The target is an acyl carrier protein from the Agrobacterium tumefaciens complex: MADNNVFERIKNTMVNCQQFPADLITADATIEILGGDSLDDIELSLLLEEEFNIDIHDGTFDVNTPISDIAKAIEGIIANG

The starting design is an 88-residue minibinder: SEELKQAYKKEFLENAMAINDKVVGPLTPNARRVIKKYGREFGKFVKENDDEEKILKQMKILLKELKEDFKEVAKEDAKEAGKKGKNQ

The predicted pose of the binder on its target:
């Protein structure tokens, strides 16, 4: 349940703040596949820092990182924090 | 409103990317680091302030500082490119 919560919060952020199409945001989707670019990548990183109240080190993910892997990275940061 | 605050944060990043395009050119790792640093700083300001006039003034201030930092990024990137160009 916690894992689904992080993924769903990332998805909601991408939909609500970046207007990505909800039904295309799957576990193996990437910002690039969804039609986003480096601006969307930087924006998502900052949005997720606010959503989860964490620091996301530059390089944690990029436009080619599957959303499920972004979720795993955030889960790891939360667990160590 | 939260929608307006989110719009200002995105506008900042758009302006930062446009400045990068003119001063540095490509979105190098050094440039990306600087954009994210100032984006984080502006985001904190927007969270703490509701006055639209102050938000817009702060955006201009931070973009000016970011542009100065990009001049150093351009020097750093040029040194790195020169080293790679000599490695045949």
């Amino acid at each position: 349940m916690a894992d689904n919560n992080v993924f769903e919060r990332i998805k909601n952020t991408m939909v609500n703040c970046q207007q990505f199409p909800a039904d295309l945001i799957t576990a193996d989707a990437t910002i690039e596949i969804l039609g986003g670019d480096s601006l969307d990548d930087i924006e998502l990183s900052l949005l997720l820092e606010e959503e989860f109240n964490i620091d996301i080190h530059d390089g944690t993910f990029d436009v080619n990182t599957p959303i499920s892997d972004i979720a795993k990275a955030i889960e790891g940061i939360i667990a160590n924090g | 409103s939260e929608e307006l605050k989110q719009a200002y944060k995105k506008e900042f990043l758009e302006n930062a990317m446009a400045i990068n395009d003119k001063v540095v050119g490509p979105l190098t790792p050094n440039a990306r680091r600087v954009i994210k640093k100032y984006g984080r700083e502006f985001g904190k300001f927007v969270k703490e302030n509701d006055d639209e006039e102050k938000i817009l003034k702060q955006m201009k201030i931070l973009l000016k500082e970011l542009k100065e930092d990009f001049k150093e990024v351009a020097k750093e990137d040029a040194k790195e490119a020169g080293k790679k160009g000599k490695n045949q």

The site is a largely helical, acidic surface. The target's Leu39, Ile42 and Leu46 form a hydrophobic patch bordered by Asp40, Asp41, Glu43, Glu49, Glu50 and, in a loop, Asp58. The binder meets it with helices 1 and 2. All structures and binding changes described here are computational predictions, not observations.

## Step 1: Lys10

Introducing Lys10 to Arg into the binder's helix 1 increases its predicted affinity. Lysine lies against the target's Glu43 and forms a salt bridge with it. Arginine keeps both interactions, adds a bridge to Asp40 and rests against Leu39, probably because its broad guanidinium group can span neighbouring carboxylates. This becomes the working design.

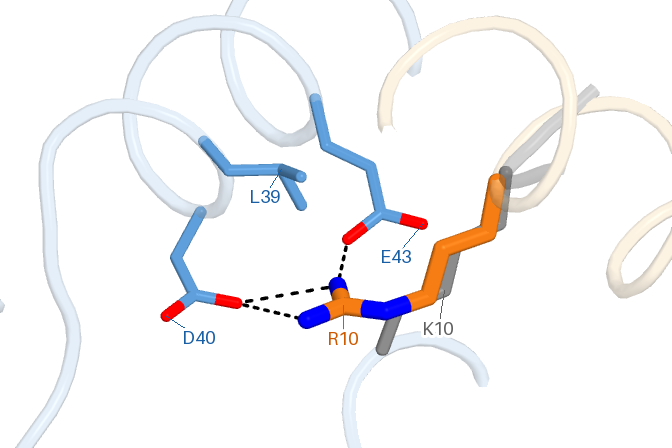
Lys10 to Arg beside the target's Leu39, Asp40 and Glu43, with the old side chain gray, the new one orange and target residues blue. The close-ups each come from a single predicted structure, whose polar contacts are dashed; a bond that most other predictions lack is treated as absent in the text.

## Step 2: Leu13 and Lys36

Relative to the working design, Leu13 to Gln with Lys36 to Arg makes a poorer predicted binder. Leu13 sits against the target's Ile42, Glu43 and Leu46, whereas glutamine only grazes the patch. Arg36, in helix 2, retains lysine's hydrogen bonds to the target's Ser45 and Ile56 backbone and adds bridges to Glu49 and Asp58. Lost hydrophobic contact may outweigh these gains, though neither swap is isolated.

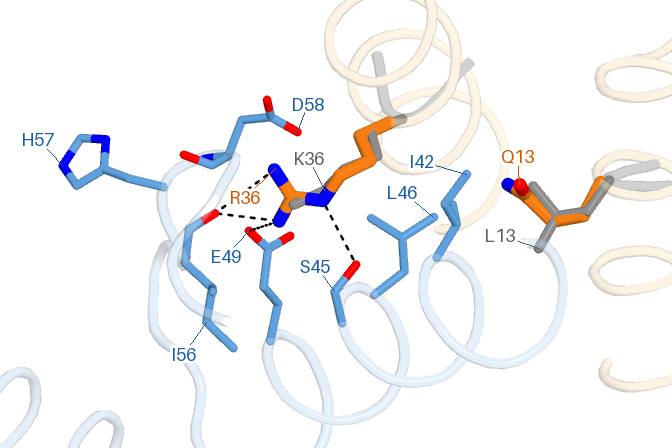
Leu13 to Gln and Lys36 to Arg, with the target's Ile42, Ser45, Leu46, Glu49 and Asp58.

## Step 3: Pro29 and Lys36

With Pro29 to Lys and Lys36 to Ala in place, the modelled binder plausibly binds much worse. It also docks differently. Lys29 meets the target's Glu49, where proline only brushed Asp58, and alanine cannot make the hydrogen bonds of Lys36. Either helix 2 swap could drive the shift.

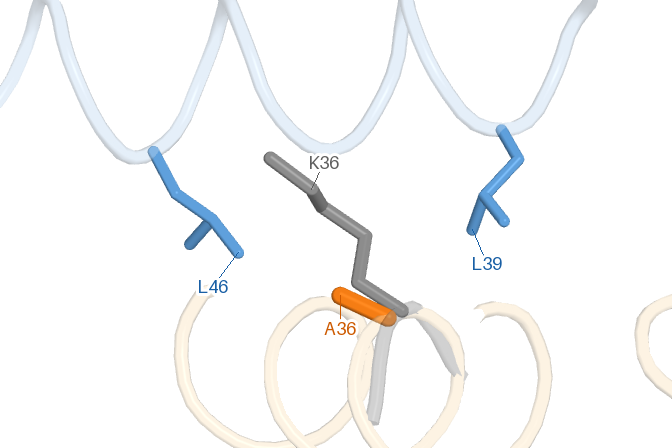
Lys36 to Ala near the target's Leu39 and Leu46, with the earlier binder superposed on the new pose.

## Step 4: Leu27

Introducing Leu27 to Met is expected to leave binding about the same. This loop residue now fits more closely against the target's Ser38 and Ile42, but the binder's Gln6 leaves the target's Cys17, among other shifts. Gains and losses may cancel, and Leu27 stays.

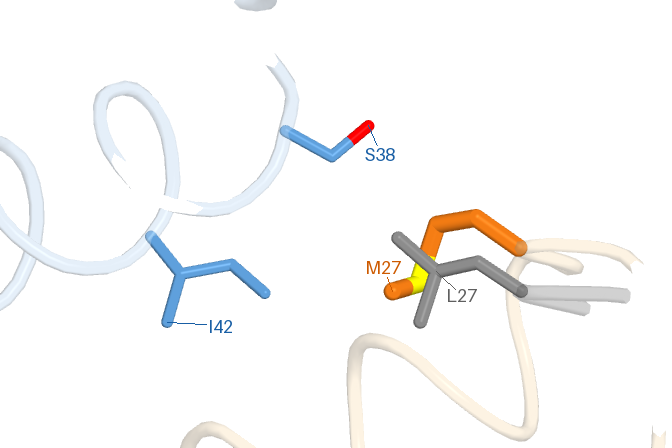
Leu27 to Met beside the target's Ser38 and Ile42.

## Step 5: Gln6, Gly43, Phe70 and Glu80

Per the model, combining Gln6 to Arg, Gly43 to Glu, Phe70 to Leu and Glu80 to Lys probably lowers affinity. Arg6 preserves the contact with the target's Cys17, and the two helix 3 positions make no lasting target contact. The binder's new Glu43 approaches the target's Glu50, making repulsion a plausible but unisolated cause.

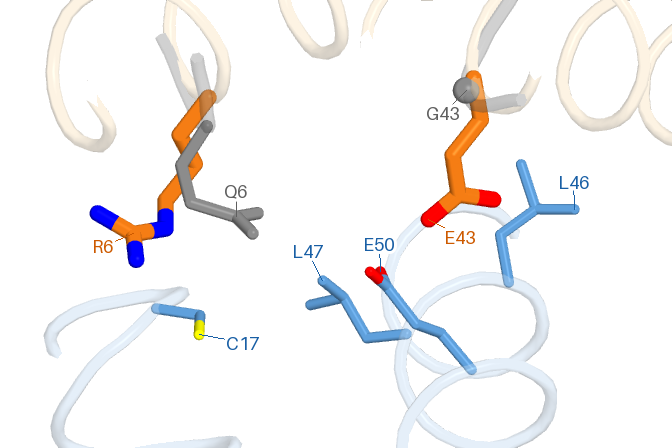
Gln6 to Arg and Gly43 to Glu, with the target's Cys17, Leu46, Leu47 and Glu50.

## Step 6: Lys9 and Arg32

Introducing Lys9 to Arg and Arg32 to Tyr leaves predicted affinity essentially unchanged. Arg9 maintains the salt bridge to the target's Glu50. Tyr32 still lies against Ile42 and Asp58 but gives up the bridges to Asp41 and Asp58. The binder's Arg33 and Lys36 form new bridges, perhaps compensating. Neither swap is kept.

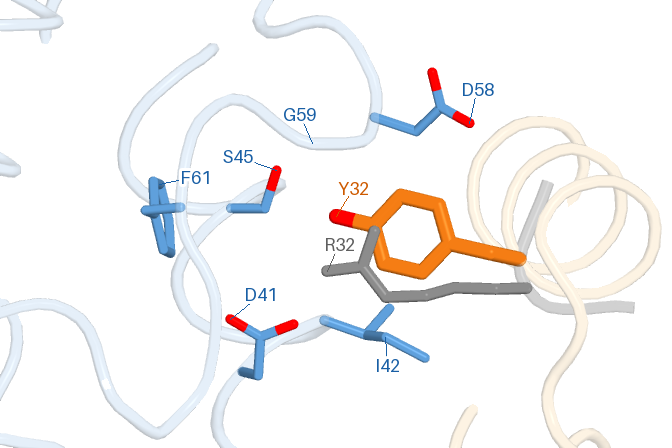
Arg32 to Tyr among the target's Asp41, Ile42, Asp58 and Phe61.

## Step 7: Arg32 and Gly39

Arg32 to His with Gly39 to Leu makes a far poorer predicted binder than the working design. No reliable binding arrangement emerges, so the new contacts are unknown. The binder's Gly39, in helix 2, lies near the target's Leu46, where leucine may find too little room.

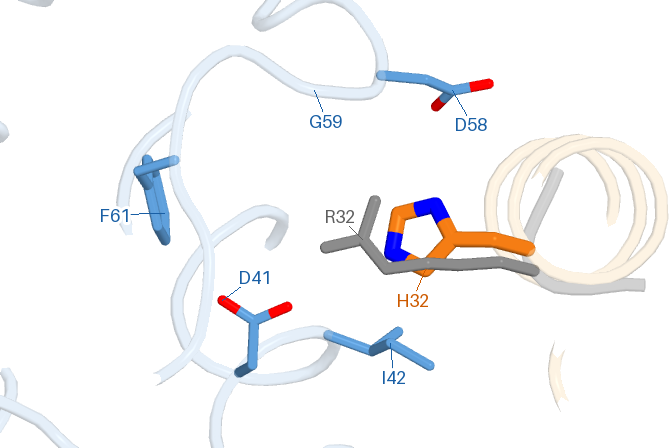
Arg32 to His, with the target's Asp41, Ile42, Asp58 and Phe61.

## Step 8: Lys9 and Glu14

With Lys9 to Leu and Glu14 to Asn, the binder plausibly binds worse in the model. Asn14 keeps glutamate's contact with the target's Leu39, but Leu9 loses the Glu50 bridge and only skims Leu46. The binder's Lys47 pairs with Glu50 instead, apparently without making up the difference.

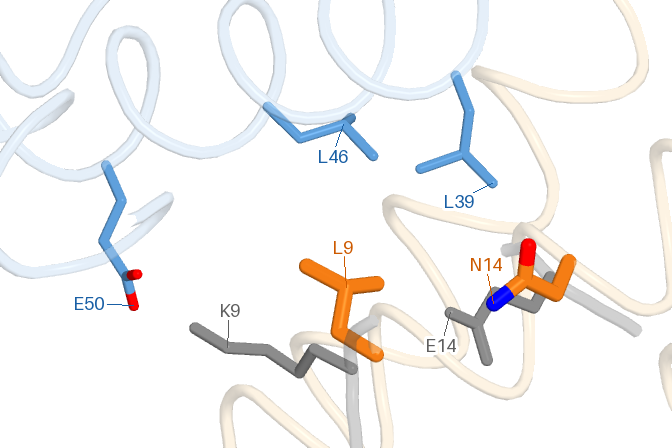
Lys9 to Leu and Glu14 to Asn beside the target's Leu39, Leu46 and Glu50.

## Step 9: Gly39

Introducing Gly39 to Phe into the binder is predicted to lower binding sharply. The ring presses against the target's Leu46, which glycine scarcely reached. Meanwhile the binder's Arg32 and Ile35 lose the target's Ile42, and the Asp41 bridge breaks. Bulk here seems to lever helix 2 away, which would also fit step 7.

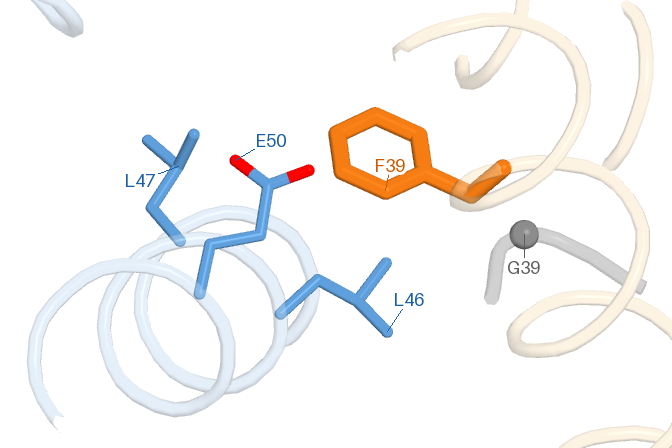
Gly39 to Phe facing the target's Leu46, Leu47 and Glu50.

## Step 10: Glu14

Per the model, Glu14 to Gln probably does not alter affinity. These similarly sized side chains both lean on the target's Leu39, a contact that needs no charge. The working design is unchanged.

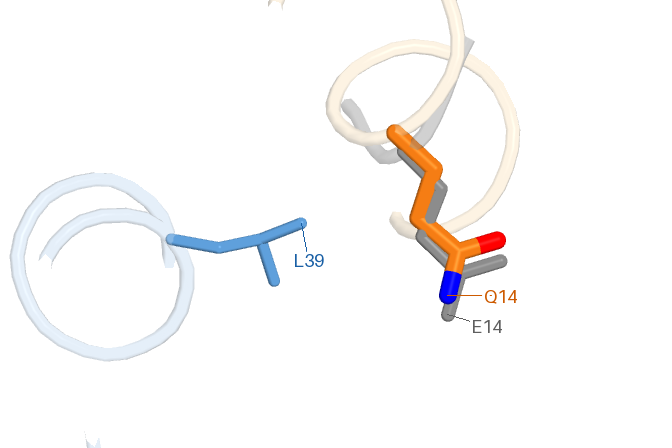
Glu14 to Gln beside the target's Leu39.

## Step 11: Met17, Leu27, Pro29 and Ile35

Introducing Met17 to Leu, Leu27 to Ala, Pro29 to Met and Ile35 to Ala greatly decreases predicted affinity. The model cannot place this binder with confidence. Previously, Met17 covered the target's Leu39, Ile35 met Ile42, and Leu27 and Pro29 made glancing contacts. The alanines may strip away hydrophobic cover, but no single swap can be blamed.

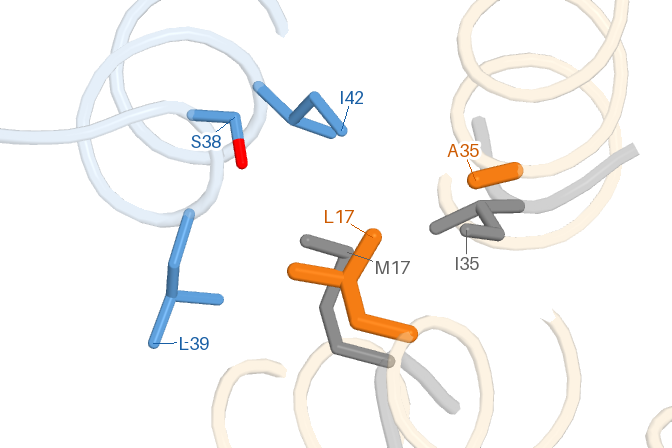
Met17 to Leu and Ile35 to Ala, with the target's Ser38, Leu39 and Ile42.

## Step 12: Asp21

Relative to the working design, Asp21 to Lys gives an equivalent predicted binder. Neither side chain holds a contact with the target from this helix 1 position, suggesting that positive charge does little without a partner. Asp21 stays.

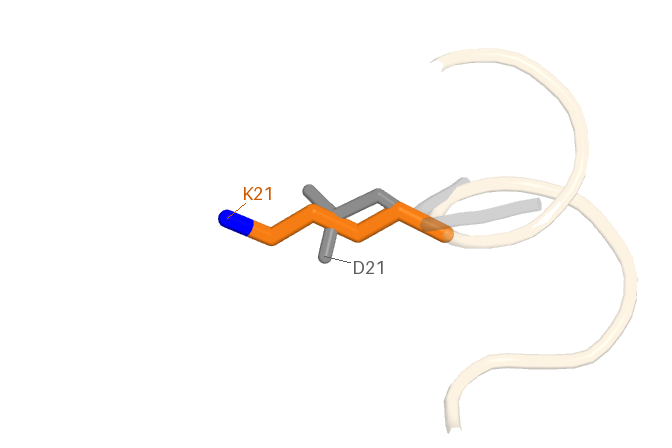
Asp21 to Lys, with no target residue near enough to draw.

## Step 13: Leu13

With Leu13 to Asn in place, the modelled binder plausibly binds far worse. The short, polar amide only brushes the target's Leu39, Glu43 and Leu46, and leucine's contact with Ile42 is gone. This lone swap supports the inference from step 2 that the patch needs a hydrophobic partner here.

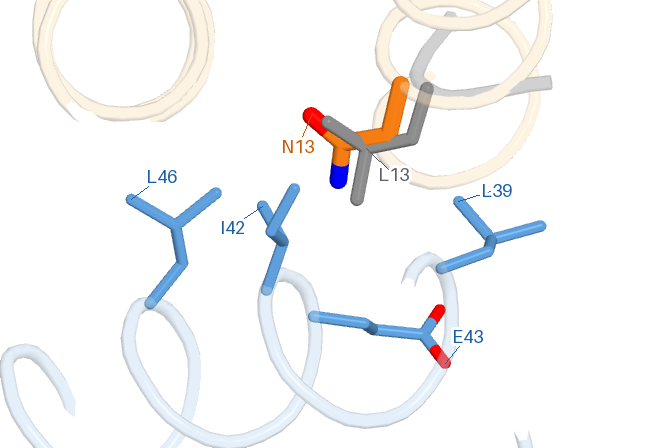
Leu13 to Asn facing the target's Leu39, Ile42, Glu43 and Leu46.

## Step 14: Arg32

Introducing Arg32 to Glu is expected to leave binding largely intact. Glutamate loses arginine's bridges and brings a like charge near the target's Asp41, yet still touches Ile42. The binder's Lys36 trades its hydrogen bonds for a bridge to Asp58. As in step 6, the Arg32 bridges appear replaceable, though arginine is retained.

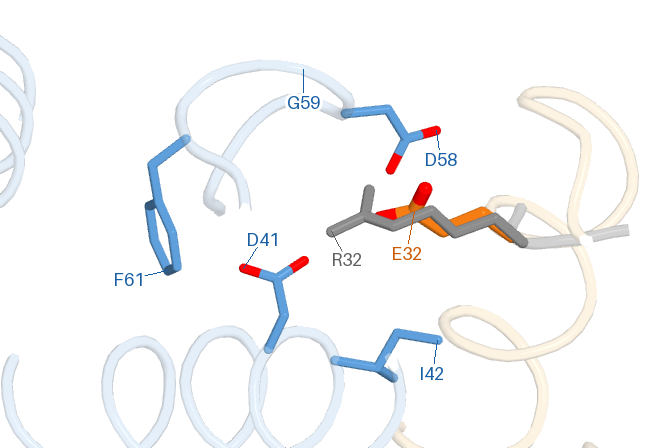
Arg32 to Glu among the target's Asp41, Ile42, Asp58 and Phe61.

## Step 15: Arg10, Phe45, Asp50 and Gly85

Per the model, combining Arg10 to Lys, Phe45 to Tyr, Asp50 to Glu and Gly85 to Lys probably lowers affinity. Only position 10 steadily touches the target, and lysine there keeps Glu43 but loses Asp40 and Leu39. This mirrors step 1, although the other swaps may contribute.

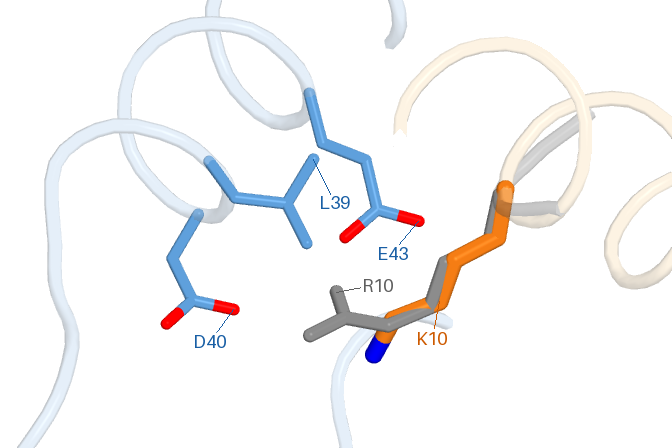
Arg10 to Lys beside the target's Leu39, Asp40 and Glu43.

## Step 16: Glu14 and Val34

Introducing Glu14 to Gln and Val34 to Ala increases predicted affinity. Gln14 still meets the target's Leu39, while position 34, in helix 2, has no stable target contact. Nearby, the binder's Arg33 gains a bridge to the target's Asp58, and Lys36 reaches Leu46 and Glu49. Since Gln14 alone was neutral, Ala34 or the pairing may help helix 2 settle. Both enter the working design.

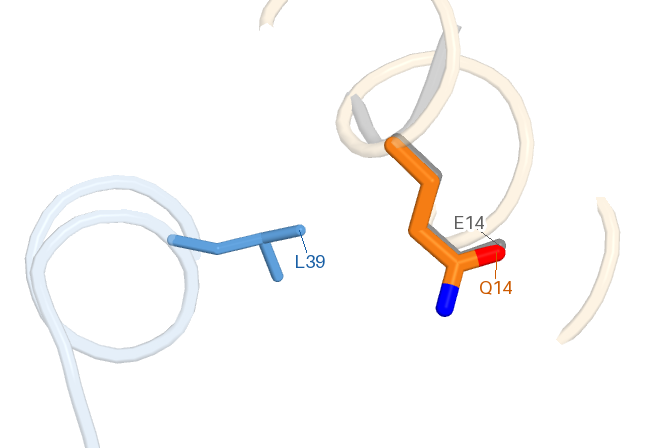
Glu14 to Gln next to the target's Leu39.

## Step 17: Glu3, Ile19, Val23 and Leu56

Relative to the working design, Glu3 to Lys, Ile19 to Glu, Val23 to Ile and Leu56 to Tyr together make a better predicted binder. None of these positions, in helices 1 and 3, engages the target steadily before or after, so contacts do not explain the gain. All four are carried forward.

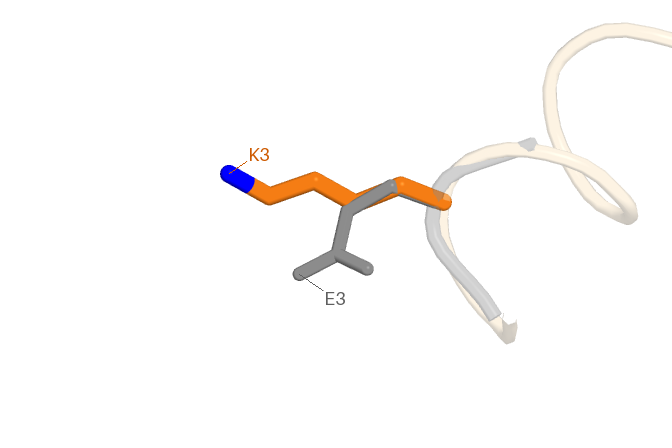
Glu3 to Lys, with no target residue within drawing range.

## Step 18: Arg10 and Leu13

With Arg10 to Lys and Leu13 to Gly, the binder plausibly binds much worse in the model. Lys10 retains only the bridge to the target's Glu43. Glycine, lacking a side chain, loses Glu43 and Leu46, hardly reaches Leu39 and may also loosen helix 1. Both losses echo earlier steps.

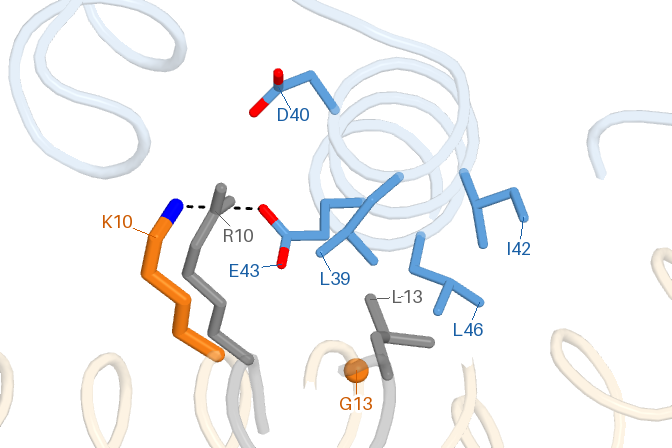
Arg10 to Lys and Leu13 to Gly, with the target's Leu39, Asp40, Ile42, Glu43 and Leu46.

## What the target wants

The best design comes from step 17 and is predicted to bind far better than the start, through a confidently modelled interface: SEKLKQAYKREFLQNAMAENDKIVGPLTPNARRAIKKYGREFGKFVKENDDEEKIYKQMKILLKELKEDFKEVAKEDAKEAGKKGKNQ

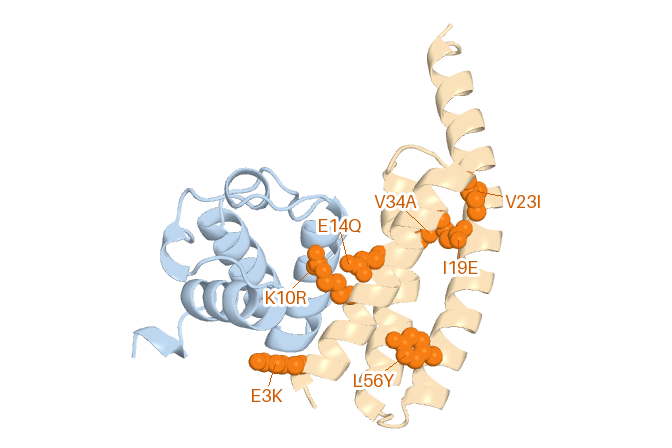
The final complex, with the target pale blue, the binder pale orange and side chains that differ from the start as orange spheres.

The predictions favor a hydrophobic centre ringed by well-placed positive charges. The binder's Leu13 covers the target's patch and Ile35 meets Ile42. Arginine is preferred to lysine at position 10, where it reaches the target's Asp40 and Glu43. A basic residue at binder position 9 pairs with the target's Glu50, Lys36 with Ser45, Glu49 and the Ile56 backbone, Arg40 with Glu49, and Arg33 with Asp58. Binder positions 14, 27 and 32 tolerate some variation.

The predictions most clearly disfavor polar residues or glycine at binder position 13 and bulk in place of Gly39. On weaker evidence from combined swaps, they also disfavor trimming Ile35 or Lys36 to alanine, removing the charge of Lys9, and placing an acid near the target's Glu50.